The surface this nanobody came to cover on human PTPN20, a protein tyrosine phosphatase, consists almost entirely of loops, with a small contribution from a helix. It mixes charged side chains with leucines, isoleucines and tyrosines, so a binder has both polar and greasy chemistry to accommodate.

Target sequence: IMQEFMALELKNLPGEFNSGNQPSNREKNRYRDILPYDSTRVPLGKSKDYINASYIRIVNCGEEYFYIATQGPLLSTIDDFWQMVLENNSNVIAMITREIEGGIIKCYHYWPISLKKPLELKHFRVFLENYQILQYFIIRMFQVVEKSTGTSHSVKQLQFTKWPDHGTPASADSFIKYIRYARKSHLTGPMVVHCSAGIGRTGVFLCVDVVFCAIVKNCSFNIMDIVAQMREQRSGMVQTKEQYHFCYDIVLEV

Starting nanobody: EVQLVESGGGVVQPGGSLRLSCAASGFTVSEYELYWYRQAAGIERELIASITHGGSTNYADSVKGRFTISRDNSENTMYLQMNSLRAEDTGLYYCVKGYRSYYDETYHLDYWGQGTLVTVSS

This is the structural model for those sequences.
């Protein structure tokens, strides 16, 4: 396991970060050193505007699993985030962070606060239709209305609330249930998955989701290969050796 | 593009007050750690005050109780209220924006305004 992680860390990956490094786009990034590759970034609209988000396509046993890995939205990028979700037809958002952890803002509260008042954005109106608070995650159902057309889109957000400030969860069981529920909820478009930077916890989610799908289909899988594919499409996916080991730990418990 | 424009400097008598403003563009002031630095003639730049994205403030010992850092998110502007001014407060005051690095978890002081001059003299 450690030798595999070190091999992944040593691999030279060609790729450029020109769009994220443009002066006009630098403040759209939560972290200066976590950027999408130009070749895999998610464009916004016809002008291909910038958001810190990457398309991730993972192939295993002839099956393709499609995701968007992204940072936790900033106050200034909330409209862009919802535009991305709608333009890609995504119906699931997996949020693997609390808004504030250890006194530090990890992700802005980008959804409507209550059932009574929608979130008013420039081009969209987002309604919270219902929610359920479970022991380890919160389920929120949204209707998103595009103001110009009146079209309505259903989006389910799943916020995992029990990832510890340091390391990985002591019990994999809660995270397993979360991932299975997210996959079961998927209907259209890529799953949108984010934590704070969109590489660490997000990378673990993607890896384990692919493995669970492989197990269900009685197919083989290779965690090193899955992580290698992700890293080609967004730099630094599965950030630490502890997170990499956790992917194996989860698989052993299933 | 990030721009920081300071204003509100001037000449004031000892014991007087001034309010400095830093108009920001190209970013949202509420999402970053912001700073006021001061430079007197022949002296290195000195951190005077900071405000975190969460609103926590910190002050140099030399100005505690006299200066207050704040921000107005609706105007995208940071302020420094300076009361009970002393001759040693004379200097060029800079508005500074930090930029967060994920891997080393530190703020880098990448963007500085041009400064606004404060002169405390009788």
């Amino acid at each position: 396991i450690m030798q595999e992680f070190m091999a992944l860390e040593l691999k030279n990956l060609p790729g450029e970060f020109n769009s994220g490094n443009q002066p006009s786009n630098r403040e759209k990034n939560r972290y200066r050193d976590i950027l999408p590759y130009d070749s895999t970034r998610v464009p916004l609209g016809k002008s291909k505007d910038y958001i810190n988000a990457s398309y991730i396509r993972i192939v295993n046993c002839g099956e393709e699993y499609f995701y968007i890995a992204t940072q936790g939205p900033l106050l200034s990028t909330i409209d862009d985030f919802w535009q991305m979700v709608l333009e890609n037809n995504s119906n699931v958002i997996a949020m693997i962070t609390r808004e504030i952890e250890g006194g530090i803002i990890k992700c802005y509260h980008y959804w409507p606060i209550s059932l009574k008042k929608p979130l008013e954005l420039k081009h969209f109106r987002v309604f919270l239709e219902n929610y359920q608070i479970l022991q380890y995650f919160i389920i929120r159902m949204f209707q998103v209305v595009e103001k110009s057309t009146g079209t309505s889109h259903s989006v389910k957000q799943l916020q995992f609330t029990k990832w510890p400030d340091h390391g990985t969860p002591a019990s994999a069981d809660s995270f397993i249930k979360y991932i299975r529920y997210a996959r079961k909820s998927h209907l259209t478009g890529p799953m949108v998955v984010h934590c704070s930077a969109g590489i660490g916890r997000t990378g673990v989610f993607l890896c384990v989701d692919v493995v669970f799908c492989a197990i269900v289909k009685n197919c083989s899988f290779n965690i090193m290969d899955i992580v290698a594919q992700m890293r080609e499409q967004r730099s630094g996916m599965v950030q630490t050796k502890e997170q990499y080991h956790f992917c194996y730990d989860i698989v052993l418990e299933v | 593009e990030v721009q920081l424009v300071e204003s509100g400097g001037g000449v004031v008598q000892p014991g007087g007050s001034l309010r400095l403003s830093c108009a920001a563009s190209g970013f949202t002031v509420s999402e970053y750690e912001l700073y006021w630095y001061r430079q007197a003639a022949g002296i290195e730049r000195e951190l005077i005050a900071s405000i975190t994205h969460g609103g926590s403030t910190n002050y140099a010992d030399s100005v505690k109780g006299r200066f207050t850092i704040s921000r107005d998110n609706s105007e995208n502007t940071m302020y420094l209220q300076m009361n009970s001014l002393r001759a040693e407060d004379t200097g060029l005051y800079y508005c500074v924006k930090g930029y967060r690095s994920y891997y080393d978890e530190t703020y880098h002081l990448d963007y500085w305004g041009q400064g606004t001059l404060v002169t405390v003299s009788s």

Nothing here was measured in a binding experiment: the structures and outcomes were all predicted by computer. Residues are numbered sequentially along each chain rather than by an antibody scheme, and CDR1, CDR2 and CDR3 are the nanobody's binding loops. Each design was made from, and compared with, the best one so far, called the working design.

## Design 1: Moving a negative charge

Glu31Ser + His53Glu left the modelled interaction about the same. The substitutions removed an acid from CDR1 and added one to CDR2. Neither this variant nor the starting nanobody could be placed reliably on the target, so there were no contacts to compare.

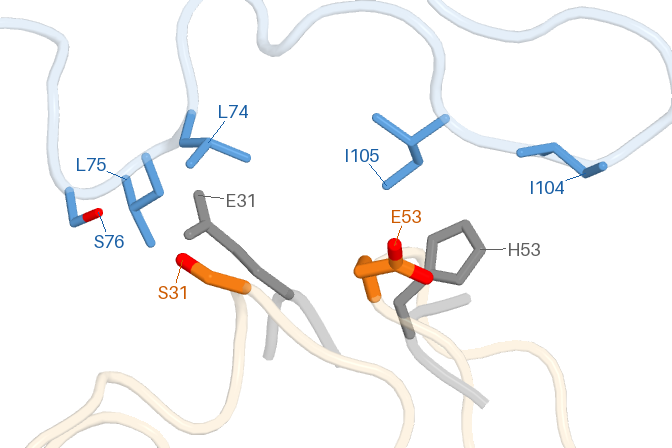
Glu31Ser + His53Glu, with old side chains in gray, new ones in orange, and target residues Leu74, Leu75, Ser76, Ile104 and Ile105 in blue. Throughout, dashed lines are the polar contacts of just the one model drawn; the discussion ignores those that don't recur across predictions.

## Design 2: A smaller side chain in CDR2

With His53Ser alone, the modelled interaction stayed just as weak. Trading the ring for a small hydroxyl side chain left the binder's position uncertain, and the start remained the working design.

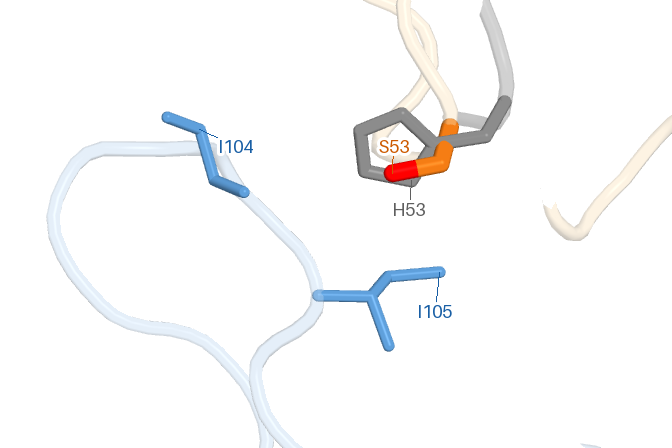
His53Ser, with target Ile104 and Ile105.

## Design 3: Redistributing tyrosines

His53Tyr + Gly54Ser + Tyr99Gln made little difference to the modelled interaction. CDR2 gained a tyrosine and lost a flexible glycine, while CDR3 gave up an aromatic ring. Again no dependable binding geometry emerged, and nothing was kept.

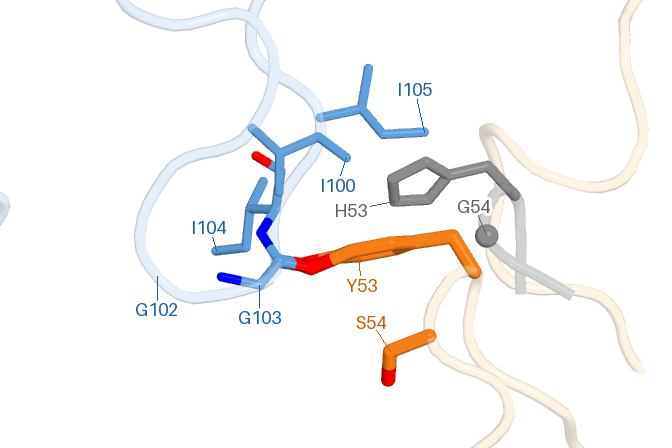
His53Tyr + Gly54Ser, with target Ile100 and Gly102 through Ile105.

## Design 4: Serine in CDR2, arginine in CDR3

His53Ser + Thr106Arg made the modelled interaction stronger and became the working design. The binder now had a defined position, with its Ser53 grazing target Gly103, Ile104 and Ile105.

Since serine alone had not helped in design 2, the arginine made the difference, at least alongside that serine. The contacts did not explain how, because binder Arg106 had no consistent partner on the target.

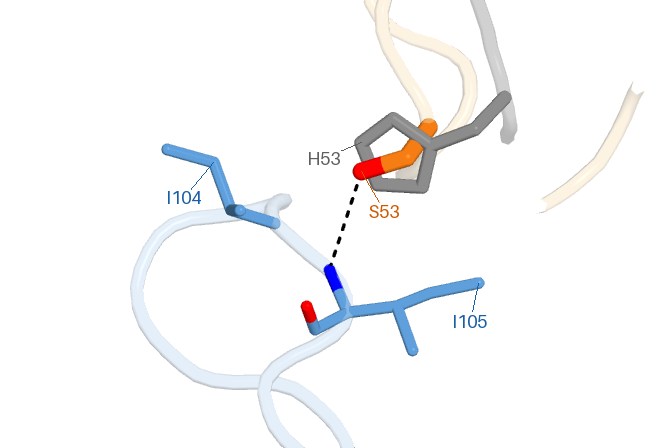
His53Ser beside the target's Ile104 and Ile105.

## Design 5: Leucine in CDR1, histidine in CDR3

The modelled interaction held roughly level with Ser30Leu + Tyr111His. Binder Ser30 had only brushed target Ile105, whereas the greasier leucine rested against Ile105 and Tyr108. At binder position 111, histidine lost the tyrosine's faint contact with target Glu27. The extra packing brought no net benefit, and the pair was set aside.

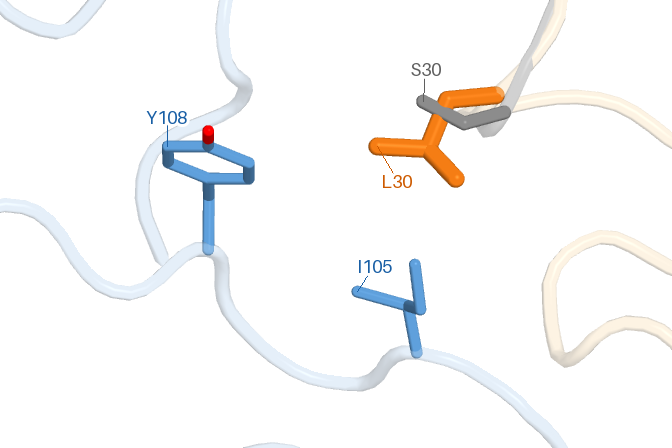
Ser30Leu, with target Ile105 and Tyr108.

## Design 6: Larger side chains for two serines

Ser30Arg + Ser53Tyr + Tyr111His produced no appreciable change in the modelled interaction. Binder Tyr53 hydrogen-bonded to target Arg30 and leaned on target Ile105, a natural fit for a ring with a polar tip. The new CDR1 arginine only skimmed target Leu75 and Tyr108, and binder His111 again found no partner. The working design stayed as it was.

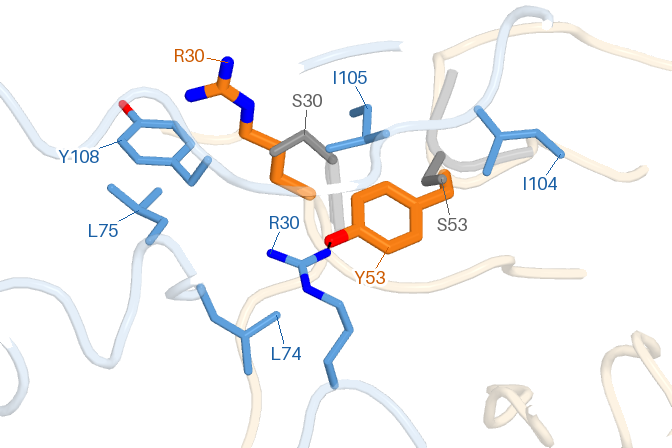
Ser53Tyr + Ser30Arg, with target Arg30, Leu74, Leu75, Ile104, Ile105 and Tyr108.

## Design 7: Tryptophan in CDR1

With Ser30Leu + Tyr32Trp + Tyr111His, the modelled interaction became far stronger, and all three substitutions were carried forward. Only Tyr32Trp separated this from design 5, so it earned the credit in this setting.

Binder Tyr32 had hydrogen-bonded to the backbone and side chain of Glu27, on the target's helix. Tryptophan instead laid its broad ring against that glutamate, and binder Lys97 joined it there. A glutamate offers a carbon stem as well as a charge, and better packing around it may explain the gain. Binder Leu30 and His111 made no lasting target contact.

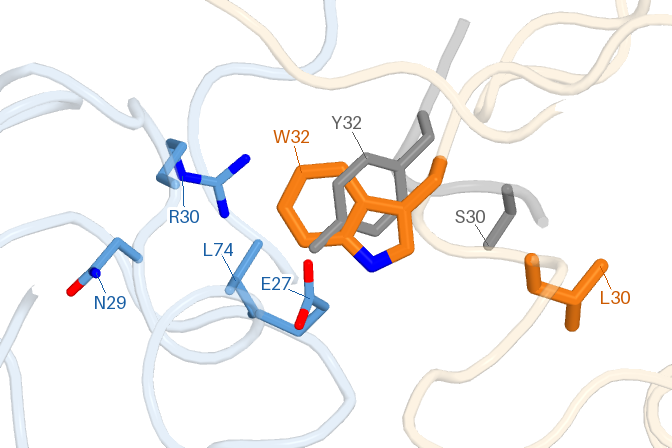
Tyr32Trp + Ser30Leu, with target Glu27, Asn29, Arg30 and Leu74.

## Design 8: Positions 31, 101 and 111

Glu31Leu + Ser101His + His111Tyr weakened the modelled interaction sharply and was discarded. The binder no longer had a reliable placement.

Binder Glu31 had nestled against target Leu74, Leu75 and Ser76, hydrogen-bonding to the backbone of the latter two and to the serine's hydroxyl. A leucine side chain cannot form those bonds. In CDR3, Ser101 had hydrogen-bonded to target Asp33, where histidine may have been too bulky. Either change could have been responsible, but neither was tested alone.

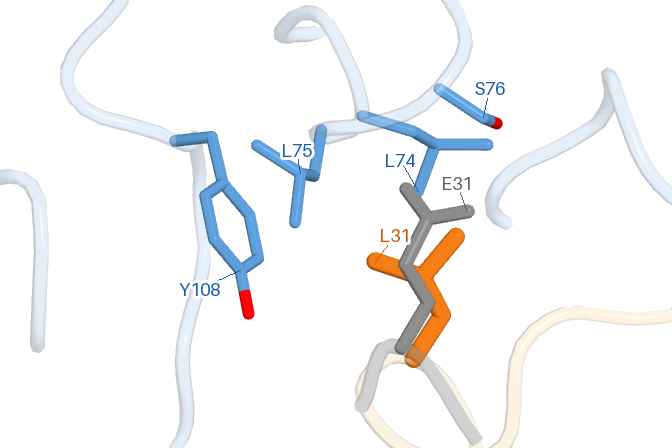
Glu31Leu, with target Leu74, Leu75, Ser76 and Tyr108.

## Design 9: Three substitutions in CDR1

The modelled interaction got weaker with Thr28Ile + Leu30Arg + Trp32Tyr, so the working design stood. Several contacts were actually gained: binder Ile28 settled on target Leu75 and Ser76, the new arginine lay against target Tyr108, and binder Thr52 hydrogen-bonded to the backbone of target Gly103.

At target Glu27, however, a tyrosine hydrogen bond replaced the tryptophan's packing, and binder Lys97 stopped packing there too. Those losses may have outweighed the additions.

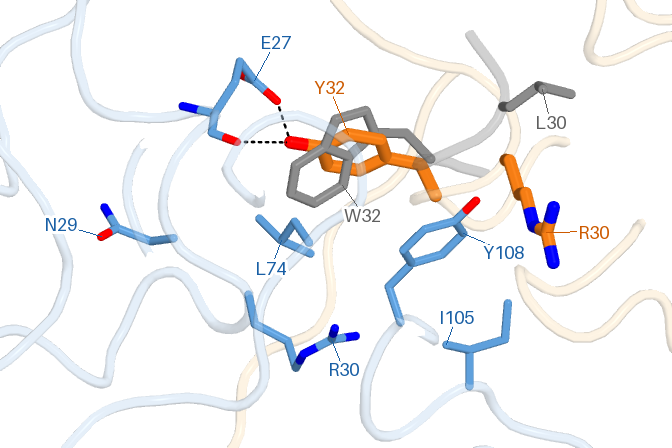
Trp32Tyr + Leu30Arg, with target Glu27, Asn29, Arg30, Leu74, Ile105 and Tyr108.

## Design 10: Exchanging aromatic rings

Trp32Tyr + Tyr99Trp + Tyr107Trp gave a weaker modelled interaction and was dropped. In CDR3, Trp99 lay against target Arg32 as the tyrosine had, while Trp107 had no regular target contact. Binder Tyr32 recovered its hydrogen bonds to target Glu27, but binder Lys97 again lost its packing there, and binder Arg100 came off target Ile104. The lost packing was a plausible cause, though no single substitution could be blamed.

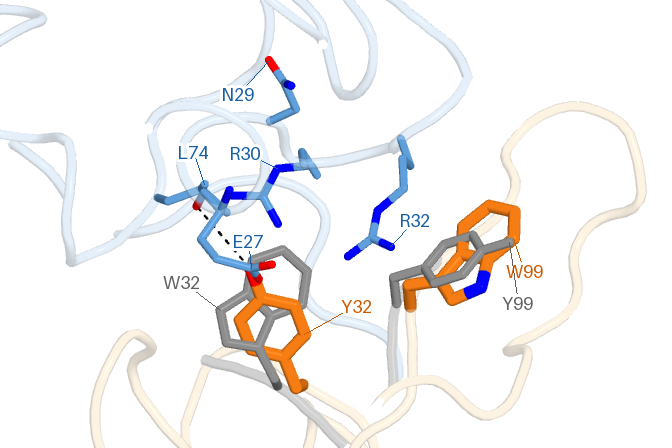
Trp32Tyr + Tyr99Trp, with target Glu27, Asn29, Arg30, Arg32 and Leu74.

## Design 11: CDR1 and the middle of CDR3

After Thr28Gln + Trp32Tyr + Ser101Asn + Tyr102Leu, the modelled interaction was far weaker. The binder's position became uncertain, and the set was rejected.

Binder Tyr102 had sat among target Tyr31, Ile34, Ala197, Ile199 and Gln239, hydrogen-bonding to Gln239 and, through its own backbone, to target Asp33. Leucine is hydrophobic too, but lacks the ring's reach and its hydroxyl. That made it a likely suspect, although the serine that bonded to target Asp33 and the tryptophan on target Glu27 were replaced at the same time.

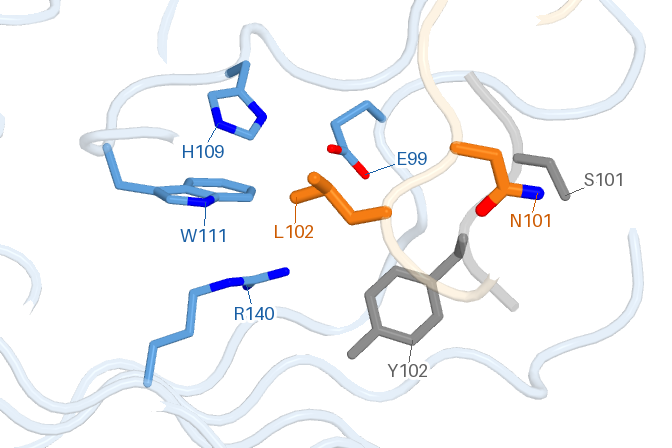
Tyr102Leu + Ser101Asn, with the old binder laid onto the new pose and target Glu99, His109, Trp111 and Arg140 drawn.

## Design 12: Substitutions in all three loops

Trp32Tyr + Ser53Asp + Gly54Ser + Tyr107Trp + Leu109Phe strengthened the modelled interaction greatly and became the working design. In CDR2, Asp53 and Ser54 both pressed against target Ile105, which their predecessors had only grazed. Binder Arg100 traded its packing on target Ile104 for a hydrogen bond to the backbone of Ile105, although it also approached the like charge of target Arg30. Binder Trp107 and Phe109 had no persistent target contacts.

Binder Tyr32 both packed against target Glu27 and hydrogen-bonded to its backbone, and this time binder Lys97 kept its hold. Tryptophan was therefore not essential. Packing around the glutamate, with a closer CDR2 fit, may have mattered more, but the five substitutions could not be credited separately.

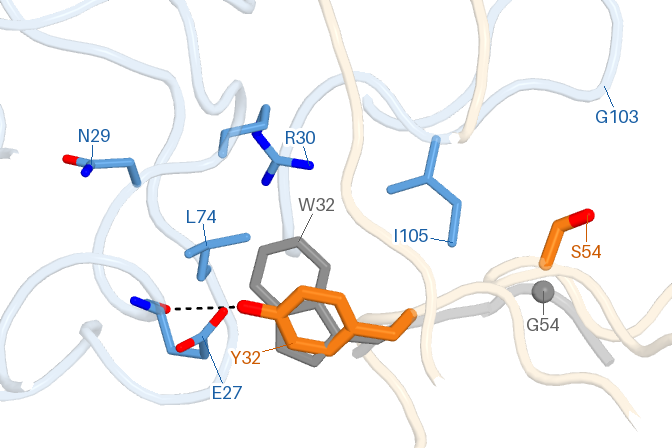
Trp32Tyr + Gly54Ser, with target Glu27, Asn29, Arg30, Leu74, Gly103 and Ile105.

## Design 13: Isoleucine at position 28

Thr28Ile left the modelled interaction essentially unchanged and was not kept. The larger, nonpolar CDR1 side chain turned a light touch on target Leu75 and Ser76 into real packing, and binder Arg100 moved clear of the like-charged target Lys106. Binder Phe27 lost its packing on target Glu27, perhaps cancelling those gains.

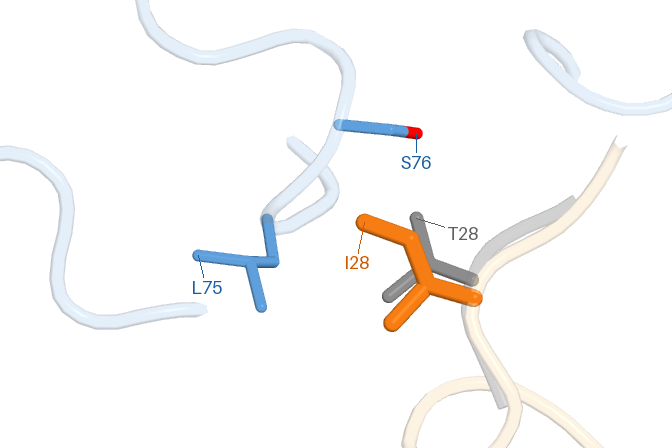
Thr28Ile, with target Leu75 and Ser76.

## Design 14: Positions 33, 101 and 106

A slightly stronger modelled interaction followed Glu33His + Ser101Thr + Arg106Lys, and the set was carried forward. Binder Thr101, a methyl group larger than serine, packed against target Asp33 in place of the earlier hydrogen bond. Nearby, binder Tyr103 gained contact with target Ile199. Binder positions 33 and 106 had no stable target contact before or after. A snugger CDR3 might explain the small gain, though removing the binder's acid could also have contributed.

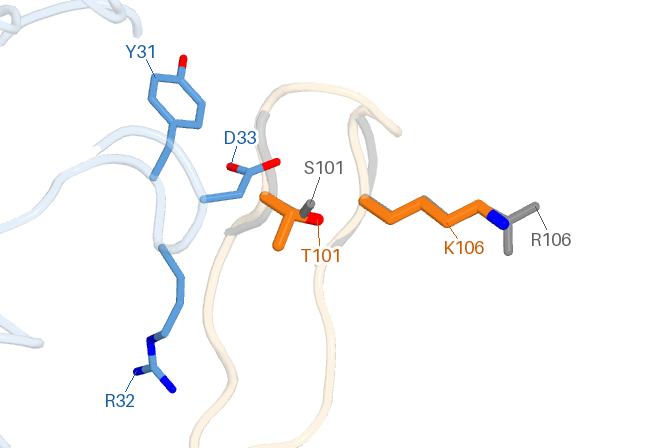
Ser101Thr + Arg106Lys, with target Tyr31, Arg32 and Asp33.

## Design 15: Position 28 in a new background

On the updated working design, Thr28Ile hardly shifted the modelled interaction and was left out. Isoleucine again rested on target Leu75 and Ser76, but binder Phe27 and Glu31 lost their packing on target Glu27 and Ser76, respectively. CDR1 seemed to gain contact in one place by surrendering it in another.

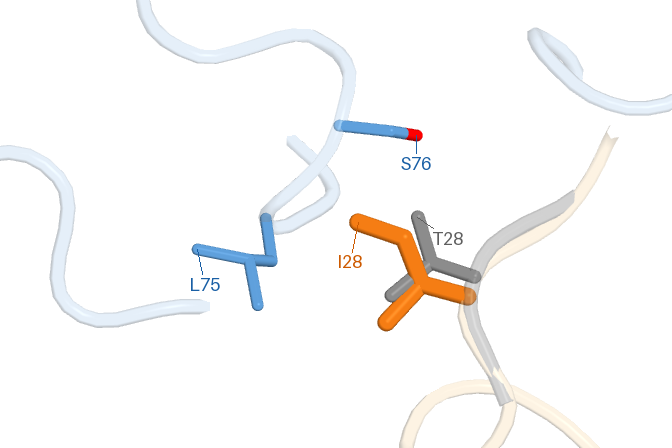
Thr28Ile beside the target's Leu75 and Ser76.

## Design 16: Arginine in CDR1, valine in CDR3

The modelled interaction was about as strong with Leu30Arg + His111Val as without, and neither was adopted. Binder Leu30 had lightly touched target Leu75 and Tyr108, while arginine both lay against Tyr108 and hydrogen-bonded to it. Binder Phe27 and Glu31 lost the same packing as in design 15, suggesting another trade. Binder position 111 remained without a regular partner.

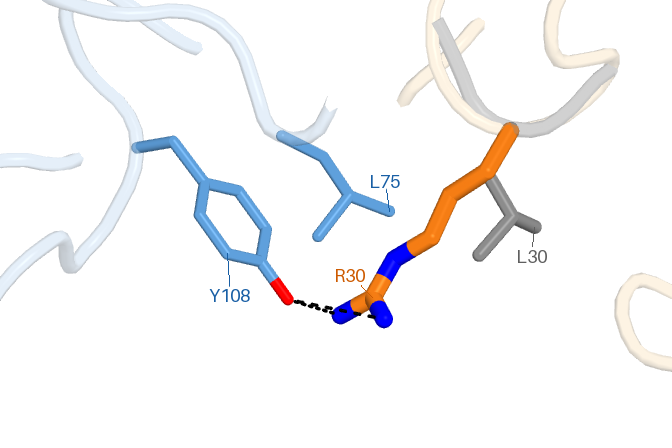
Leu30Arg, with target Leu75 and Tyr108.

## Design 17: Positions 28 and 30 together

Thr28Ile + Leu30Arg had no clear effect on the modelled interaction and was not retained. Binder Ile28 packed against target Leu75 and Ser76, while the arginine merely brushed target Leu75 and Ile105. Binder Arg100 drew away from target Lys106, but binder Glu31 lost its packing on target Ser76, possibly evening things out.

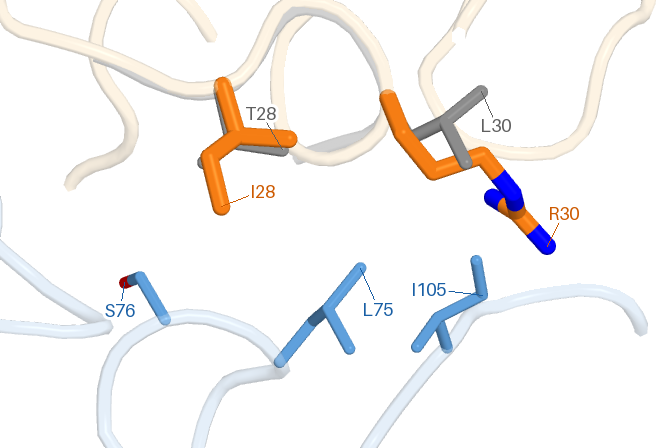
Thr28Ile + Leu30Arg, with target Leu75, Ser76 and Ile105.

## What this target wants from a binder

Design 14 was the best overall, with a far stronger modelled interaction than the start. It carried Ser30Leu + Glu33His + His53Asp + Gly54Ser + Ser101Thr + Thr106Lys + Tyr107Trp + Leu109Phe + Tyr111His.

Final nanobody: EVQLVESGGGVVQPGGSLRLSCAASGFTVLEYHLYWYRQAAGIERELIASITDSGSTNYADSVKGRFTISRDNSENTMYLQMNSLRAEDTGLYYCVKGYRTYYDEKWHFDHWGQGTLVTVSS

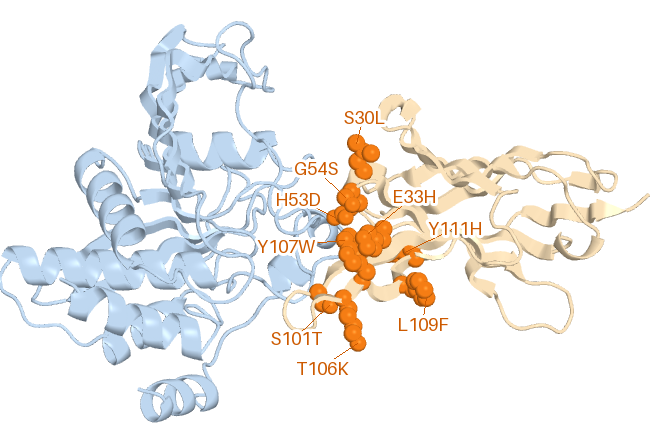
The whole final complex, with the target in pale blue, the binder in pale orange and side chains that differ from the start as orange spheres.

The predictions favored a CDR3 running along target Tyr31 through Ile34, held by hydrogen bonds from the backbone of binder Arg100, Tyr102 and Tyr103. Aromatic rings supplied much of the packing: binder Tyr99 on target Arg32, and binder Tyr102 and Tyr103 around target Ile34 and Ile199. A small serine or threonine suited binder position 101, and binder Asp110 formed a salt bridge with target Arg32.

They also favored surrounding target Glu27 with binder Val2, Phe27, a well-packed aromatic at position 32 and a salt-bridging Lys97. Binder position 31 was well served by a hydrogen-bond acceptor, glutamate, facing target Leu75 and Ser76. In CDR2, the compact Asp53 and Ser54 fitted against target Ile105.

The changes to avoid were those that disturbed these anchors. The largest predicted losses came when leucine replaced binder Glu31 or Tyr102, each time alongside a larger residue at position 101 and other substitutions. Extra packing from binder positions 28 and 30 brought no clear predicted gain, and often came at a neighbor's expense.